# Designing a nanobody against a DUF2794 protein

The surface this nanobody covers combines a helix face rich in greasy and aromatic side chains, a short strand bearing charged residues, and the edge of a loop. It belongs to a DUF2794 domain-containing protein from Inquilinus limosus. Every structure and binding effect described here is inferred by computation, and none is observed in an experiment.

Target sequence: MSQVLDLSQIRRGRGRVYFNRGELGQLLGLYFDRVAAGEWRDYAIDHSVGIAVFSVFRHSHDRPLYGIAKTVGAQGTEYSVYEGKHRLSRSRVLAEVLELFERKLTLVRD

Starting nanobody (VHH): QVQLQESGGGLVQAGGSLRLSCAASGNISSIRFMGWYRQAPGKEREFVAAILREGITAYADSVKGRFTISRDNAKNTVYLQMNSLKPEDTAVYYCASNDTDYWGQGTQVTVSS

The two are predicted to dock like this:
Amino acid sequence: MSQVLDLSQIRRGRGRVYFNRGELGQLLGLYFDRVAAGEWRDYAIDHSVGIAVFSVFRHSHDRPLYGIAKTVGAQGTEYSVYEGKHRLSRSRVLAEVLELFERKLTLVRD
Amino acid sequence: QVQLQESGGGLVQAGGSLRLSCAASGNISSIRFMGWYRQAPGKEREFVAAILREGITAYADSVKGRFTISRDNAKNTVYLQMNSLKPEDTAVYYCASNDTDYWGQGTQVTVSS
């Protein structure tokens, strides 16, 4: 499907993307658990046209360790986890992308 | 850059109540949340409750309905009201924020049966 219109028009039609209460609950729950473990220190939330990002940091002022993105486009809502420019996981279900953090903890043995 | 001071722990019978306080000083504007964690002997430190700058609160499942977190912005102080205490709540309770590098000494809560 080719696009012939201005991408800003598409984004304006959908508006700013926000995490809803349930999504924030999942993200903050993970974040607080990682703070308890000493792995993460800070977070930030950015809402933009077409995308919202929950970023987590080892330190308050530098590059985020990970970004959890919610994108809303013509195909609907999708979630992704990024480390820098690399997409580590994606799914239409937030809990599925967050399994990345659970799976790593589960695989650590002995 | 932010200093946190906990207080209010003690010994209490099961079913009783305590209120913990956490006063913040220093670079207050950098605080995005203030909250409580706890660590029982032989267990890992776990999240208890937090209040975000926006006023949103979060609770661990084990304390929902029994504990209430609140904030006095004029005093830069967060409170944890702990009701219906159980022996399983026995732990050292630590105050934390996003801008704290160190866990302090905490405040001991002991719930006897």

Residues are numbered sequentially along each chain, not by an antibody scheme. In the starting model, the binder's Phe33, Phe47 and Ala50 gather around the target's Phe32, while its framework residues Tyr37 and Trp103 rest against the target's Val35. The binder's Arg32 and Asn98 meet the target's Asp42 on the strand.

Each step mutates the template, the best design so far, and is judged against it. Mutations always refer to the binder.

## CDR3 and CDR2 at the strand and helix

Problem 1. What verdict would you give N98W, in CDR3, for predicted binding?

Solution. Unfavourable; predicted binding falls sharply. The binder's Asn98 lies against the target's Asp42 and hydrogen-bonds to it. With tryptophan, the complex cannot be modelled reliably, perhaps because the bulky ring cannot stand in for a small amide.

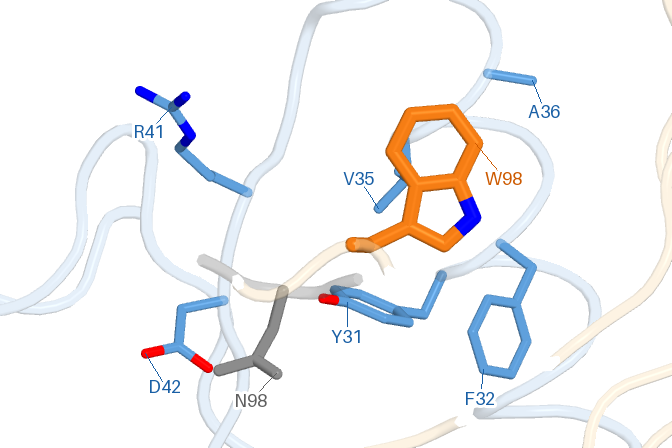
N98W near the target's Arg41 and Asp42, with the old side chain gray, the new one orange and target residues blue. Only one of the repeated predictions is pictured each time, with dashes for its possible hydrogen bonds; the text counts only contacts that most of the models share.

Problem 2. Tag the prediction for N98G as better, worse or tie.

Solution. Worse. Glycine has no side chain to offer the target's Asp42, and the binder's placement is again uncertain. Since both adding and removing bulk hurt, the amide itself probably matters.

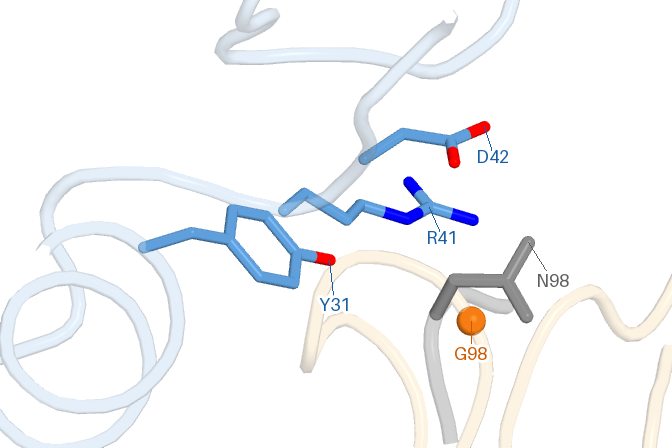
N98G laid onto the earlier design's pose, beside the target's Tyr31, Arg41 and Asp42.

Problem 3. Is A58I, in CDR2, predicted to gain affinity?

Solution. No, expected affinity drops steeply. The binder's Ala58 only grazes the target's Phe32, and isoleucine yields no dependable binding arrangement. Its branch close to the backbone may be awkward here, though no contacts confirm this.

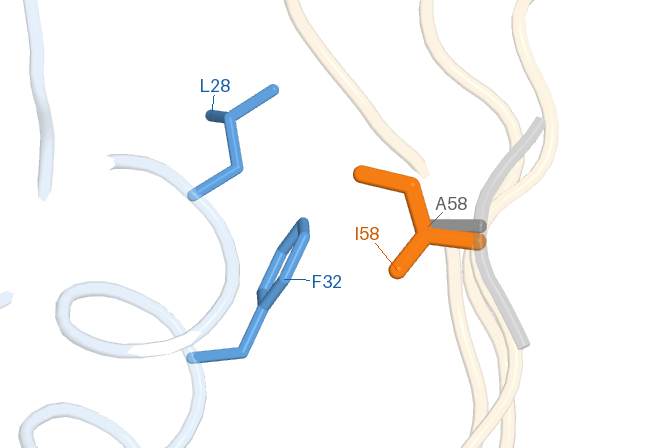
A58I with the target's Leu28 and Phe32.

Problem 4. What verdict would you give L52Y, also in CDR2?

Solution. Strongly unfavourable in the prediction. The binder's Leu52 makes a greasy contact with the target's Leu28. The tyrosine variant cannot be placed with confidence, suggesting that a long, rigid ring fits this spot poorly.

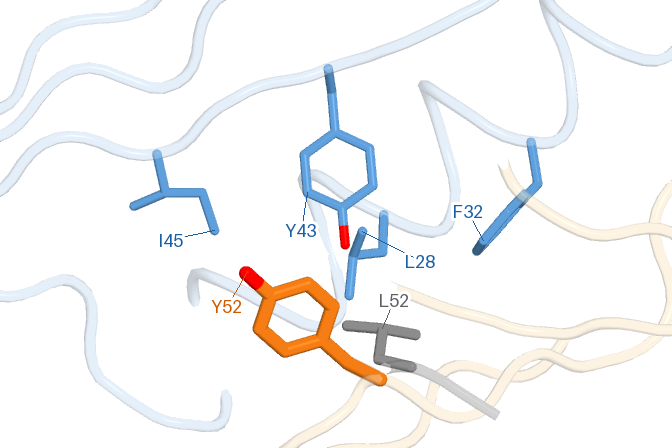
L52Y among the target's Leu28, Phe32, Tyr43 and Ile45.

## CDR1 and the flanking loops

Problem 5. Tag the combination of F33W in CDR1 and A58M in CDR2: better, worse or tie?

Solution. Better, as modelled. The binder's Trp33 keeps phenylalanine's contacts with the target's Tyr31 and Phe32, adds a hydrogen bond to that tyrosine and reaches the target's Tyr43. Met58, unbranched and more flexible than isoleucine, settles against the target's Leu28 and Phe32, while the binder's Leu52 loosens its hold on that leucine. Neither mutation can be credited alone, and both enter the template.

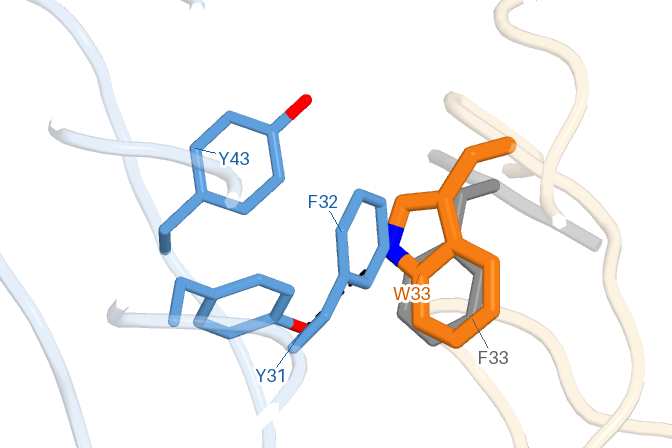
F33W with the target's Tyr31, Phe32 and Tyr43.

Problem 6. Is R32K, in CDR1, a gain-of-affinity substitution?

Solution. Yes, predicted affinity improves. Like arginine, lysine forms a salt bridge with the target's Asp42 and a hydrogen bond to the backbone of its Tyr43. A positive charge suits this acidic spot, but the shared contacts do not explain lysine's advantage. Lys32 joins the template.

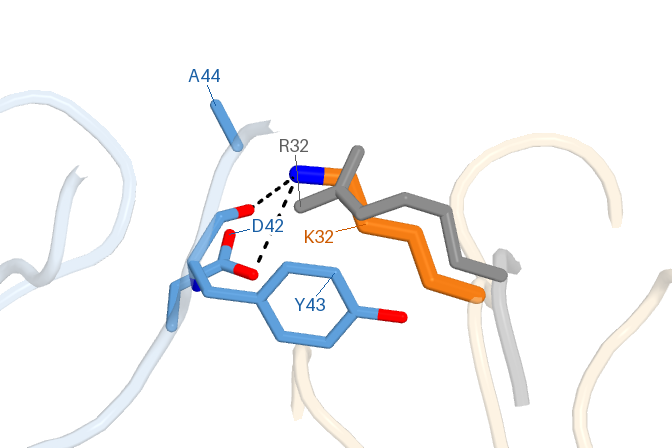
R32K beside the target's Asp42, Tyr43 and Ala44.

Problem 7. What verdict would you give D99N, in CDR3?

Solution. Neutral; predicted binding is essentially flat. Aspartate and asparagine both merely brush the target's Ser60, so the charge seems to matter little at this rim. The template keeps Asp99.

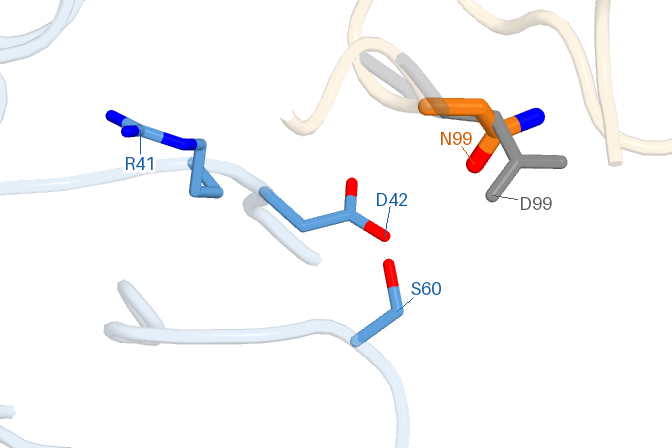
D99N near the target's Arg41, Asp42 and Ser60.

## Around the target's helix

Problem 8. Tag the L52G variant as better, worse or tie.

Solution. Worse, by prediction. In this template the binder's Leu52 only skims the target's Leu28 and Phe32, and glycine makes no lasting contact at all. Even light greasy cover may be useful, or glycine may make CDR2 too flexible.

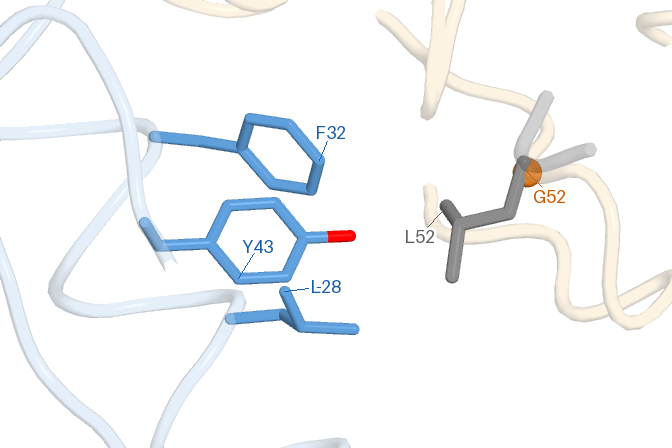
L52G with the target's Leu28, Phe32 and Tyr43.

Problem 9. Do A50F in CDR2 and N98Q in CDR3 together gain affinity?

Solution. No, computed affinity falls a long way. The binder's Phe50 contacts the target's Phe32, as alanine does, but needs much more room. Its Gln98 still lies against the target's Asp42, without asparagine's hydrogen bond. Crowding, the lost bond or both could be responsible.

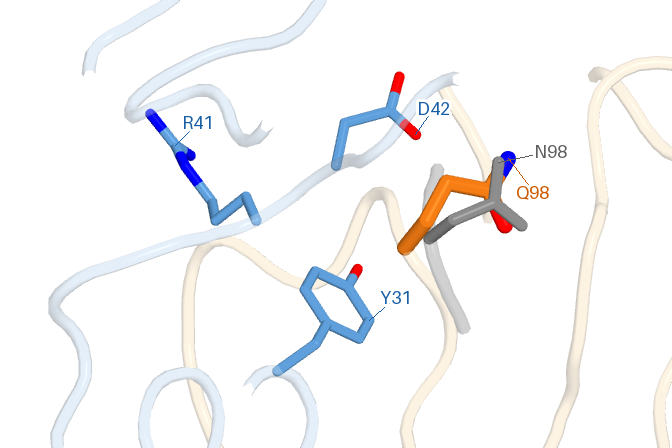
N98Q with the target's Tyr31, Arg41 and Asp42.

Problem 10. What verdict would you give W33I in CDR1 paired with S97Q in CDR3?

Solution. Unfavourable; modelled binding goes down. The binder's Ile33 retains contact with the target's Phe32 but gives up Tyr31, including the hydrogen bond, and Tyr43. Gln97 loses serine's faint touch on the target's Arg41, and the binder's Tyr37 no longer bonds to the backbone of the target's Phe32. The missing ring is a plausible cause, though this step does not isolate it.

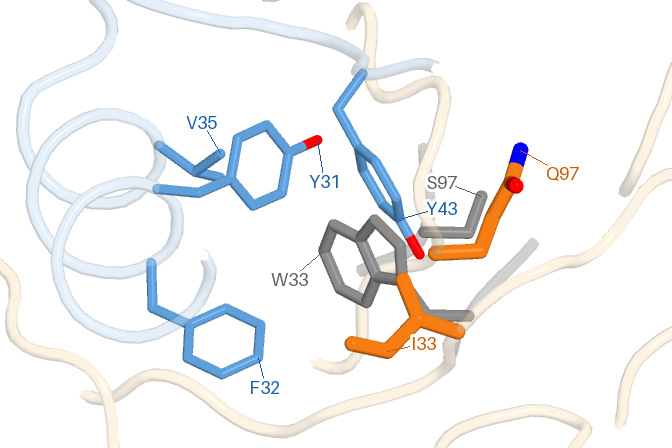
W33I and S97Q, with the target's Tyr31, Phe32, Val35 and Tyr43.

Problem 11. Tag L52Y on the present template: better, worse or tie?

Solution. Much worse in the prediction. Leucine's light contact with the target's Leu28 and Phe32 gives way to a complex with no trustworthy arrangement. Tyrosine seems to fit no better here than in step 4.

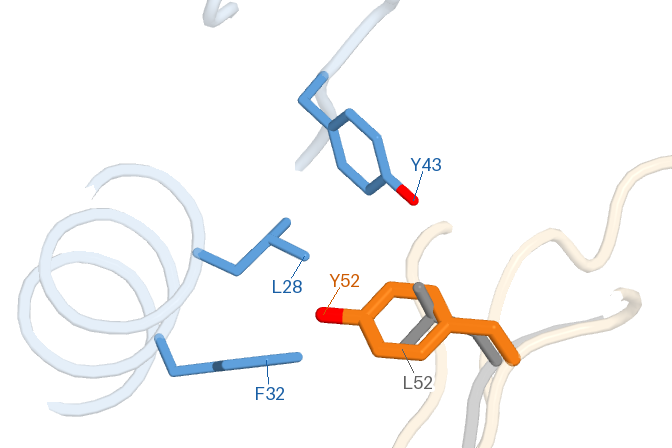
L52Y beside the target's Leu28, Phe32 and Tyr43.

Problem 12. Is W33Y predicted to gain affinity?

Solution. Yes, expected affinity rises. The binder's Tyr33 nestles against the target's Tyr31, Phe32 and Tyr43, as tryptophan does. Tryptophan's hydrogen bond to the target's Tyr31 disappears, as does the bond from the binder's Tyr37 to the helix backbone. The contacts therefore do not explain the gain, although the smaller ring may sit more comfortably. The template takes Tyr33 and keeps Lys32 and Met58.

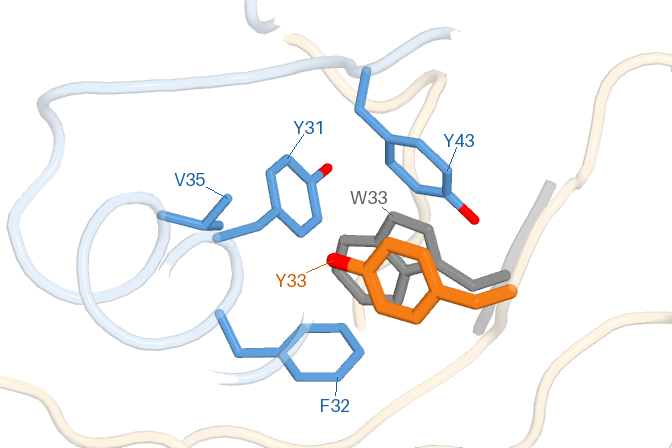
W33Y among the target's Tyr31, Phe32, Val35 and Tyr43.

Problem 13. What verdict would you give L52N?

Solution. Unfavourable; predicted binding drops heavily. The binder's Leu52 rests against the target's Leu28 again in this template, whereas polar asparagine hardly reaches it. The binder shifts, and its Asn98 loses the hydrogen bond to the target's Asp42. Leucine may thus help position the whole nanobody.

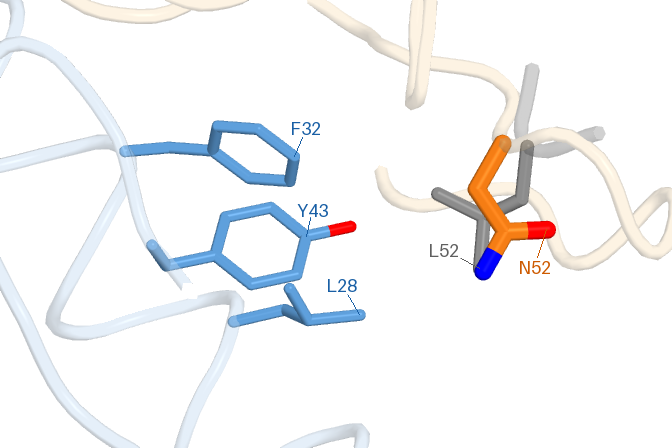
L52N with the target's Leu28, Phe32 and Tyr43.

## The strand edge and the neighbouring helix face

Problem 14. Tag D101S, in CDR3, as better, worse or tie.

Solution. A predicted tie. The binder's Asp101 hydrogen-bonds through its backbone to the target's Arg41, while serine makes only a glancing contact. The bond appears dispensable, and the template keeps Asp101.

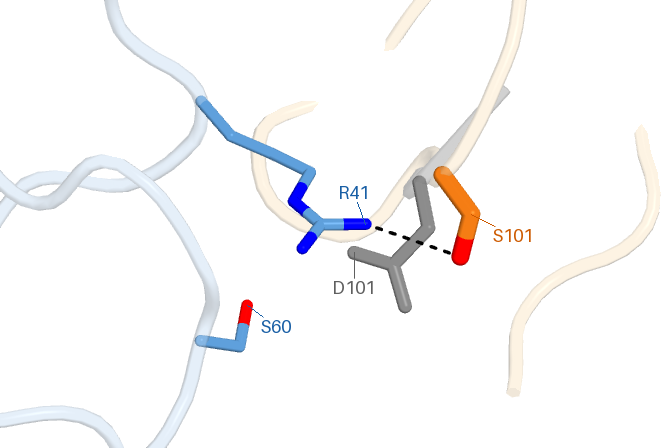
D101S near the target's Arg41 and Ser60.

Problem 15. Do Y33W and A50V together gain affinity?

Solution. No, they reduce modelled affinity. The binder's Trp33 regains the hydrogen bond to the target's Tyr31 and trades contact with Tyr43 for Val35. Val50 meets the target's Phe32, as alanine does, and the binder's Tyr37 recovers its bond to the helix backbone. However, the binder's Leu52 and Met58 lose the target's Leu28 and Gly25, respectively. Step 12 already favours tyrosine over tryptophan, so valine's share of the loss is unclear.

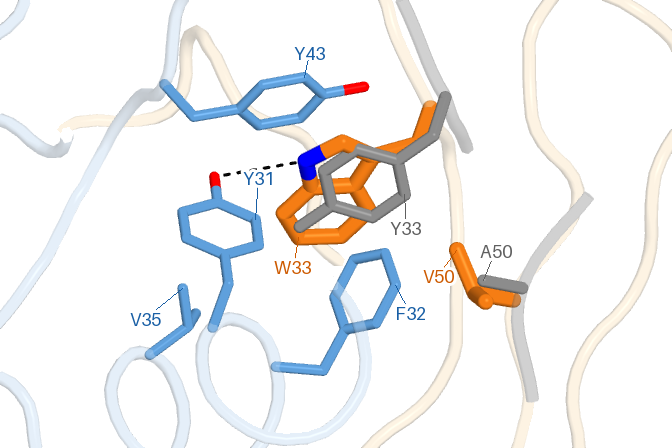
Y33W and A50V, with the target's Tyr31, Phe32, Val35 and Tyr43.

Problem 16. What verdict would you give A50K?

Solution. Very unfavourable; predicted binding falls steeply. The methyl group of the binder's Ala50 sits against the target's Phe32, and lysine leaves the complex without a reliable model. A long, charged side chain is probably hard to accommodate beside that ring.

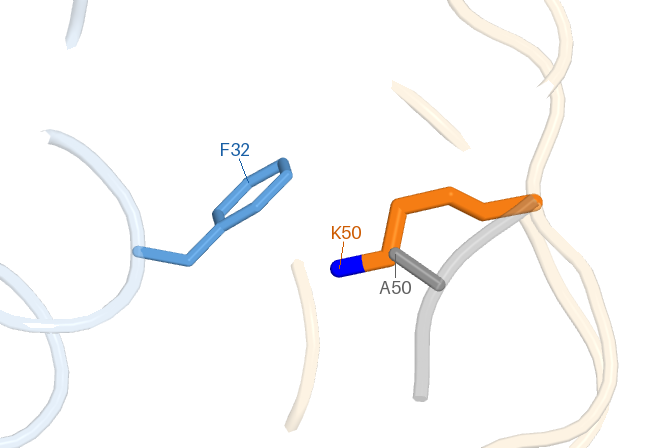
A50K with the target's Phe32.

Problem 17. Tag the pair L52K and D101S: better, worse or tie?

Solution. Far worse, as computed. The template's contacts from Leu52 to the target's Leu28 and from Asp101 to its Arg41 give way to an uncertain placement. D101S alone is neutral on this template, so the likely cause is lysine, which brings a charge to a greasy patch.

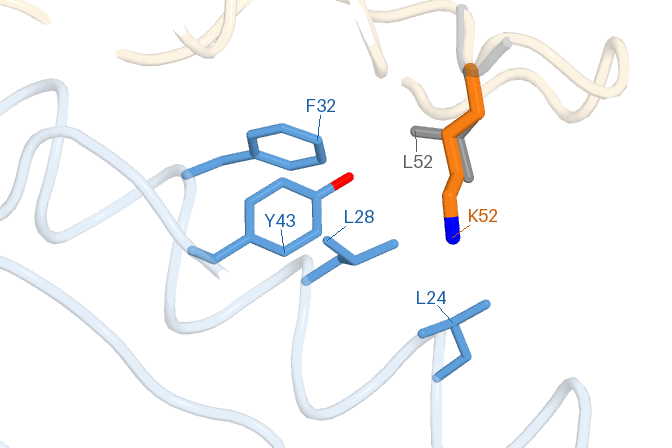
L52K laid onto the earlier design's pose, with the target's Leu24, Leu28, Phe32 and Tyr43.

Problem 18. Are Y33T and N98D together a gain in affinity?

Solution. No, predicted affinity is greatly reduced. The binder's Thr33 still meets the target's Phe32 and Tyr43 but loses Tyr31. At position 98, the hydrogen bond to the target's Asp42 is replaced by a negative charge close to another negative charge. Repulsion and reduced aromatic contact may both contribute.

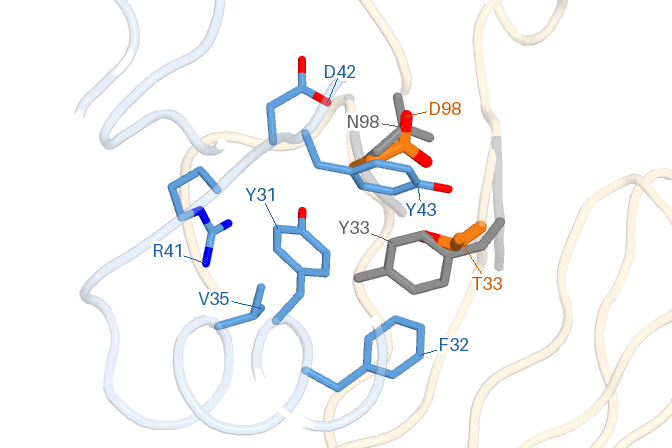
N98D and Y33T, with the target's Tyr31, Phe32, Arg41, Asp42 and Tyr43.

Problem 19. What verdict would you give D101N?

Solution. Neutral; expected binding hardly moves. Asparagine, like serine, exchanges the backbone hydrogen bond to the target's Arg41 for a slight touch. The acid seems unnecessary here, but replacing it gains nothing, so the template stands.

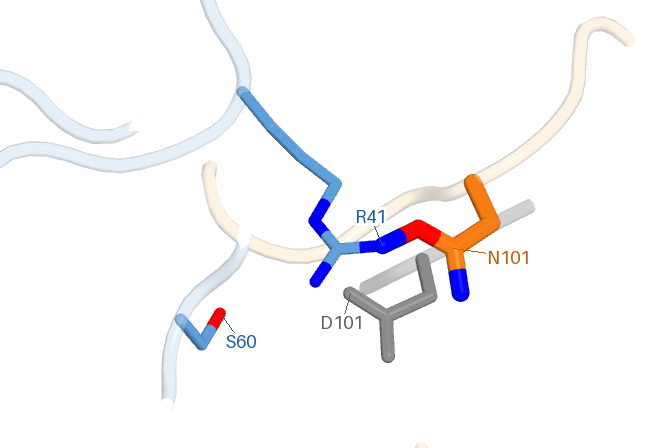
D101N beside the target's Arg41 and Ser60.

## What this target wants from a binder

The best design is the template from step 12, carrying R32K, F33Y and A58M. It is predicted to bind far better than the starting nanobody, with a confidently modelled interface.

Final nanobody: QVQLQESGGGLVQAGGSLRLSCAASGNISSIKYMGWYRQAPGKEREFVAAILREGITMYADSVKGRFTISRDNAKNTVYLQMNSLKPEDTAVYYCASNDTDYWGQGTQVTVSS

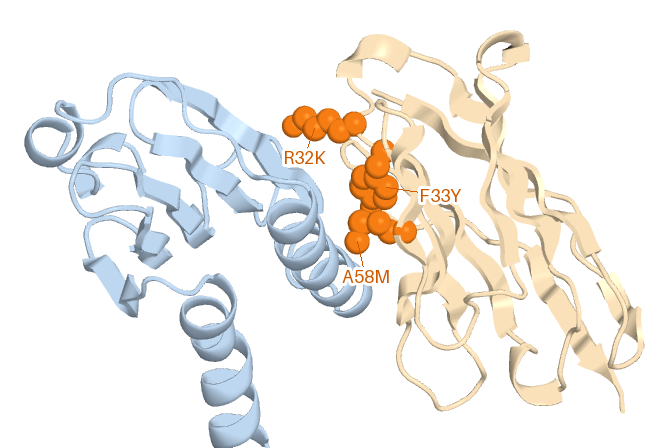
The whole final complex, with the target pale blue, the binder pale orange and the side chains that differ from the start as orange spheres.

On the helix, the predictions favour close-fitting, uncharged side chains. Binder position 33 does best with an aromatic ring spanning the target's Tyr31, Phe32 and Tyr43, and tyrosine outperforms tryptophan. Alanine at 50 is the preferred neighbour for the target's Phe32, and leucine at 52 beats every replacement tried beside the target's Leu28. Methionine at 58 stretches across the target's Gly25, Leu28 and Phe32, although its own contribution is never isolated. The binder's framework residues Tyr37, Phe47 and Trp103 complete this cover and remain untested.

On the strand, the predictions favour polar partners for the target's Asp42: lysine at binder position 32 for the salt bridge, and asparagine at 98 for the hydrogen bond. Positions 99 and 101 tolerate the small polar substitutions tried.

The predictions argue against lysine at 50, isoleucine at 58, and glycine, a ring or a polar side chain at 52. Designs that remove the ring at 33, enlarge 50 or replace the asparagine at 98 also fare worse, though several of these changes are seen only in pairs. Extra hydrogen bonds alone are a poor guide, since the modelled designs do best when they combine a snug fit on the helix with both partners for the target's Asp42.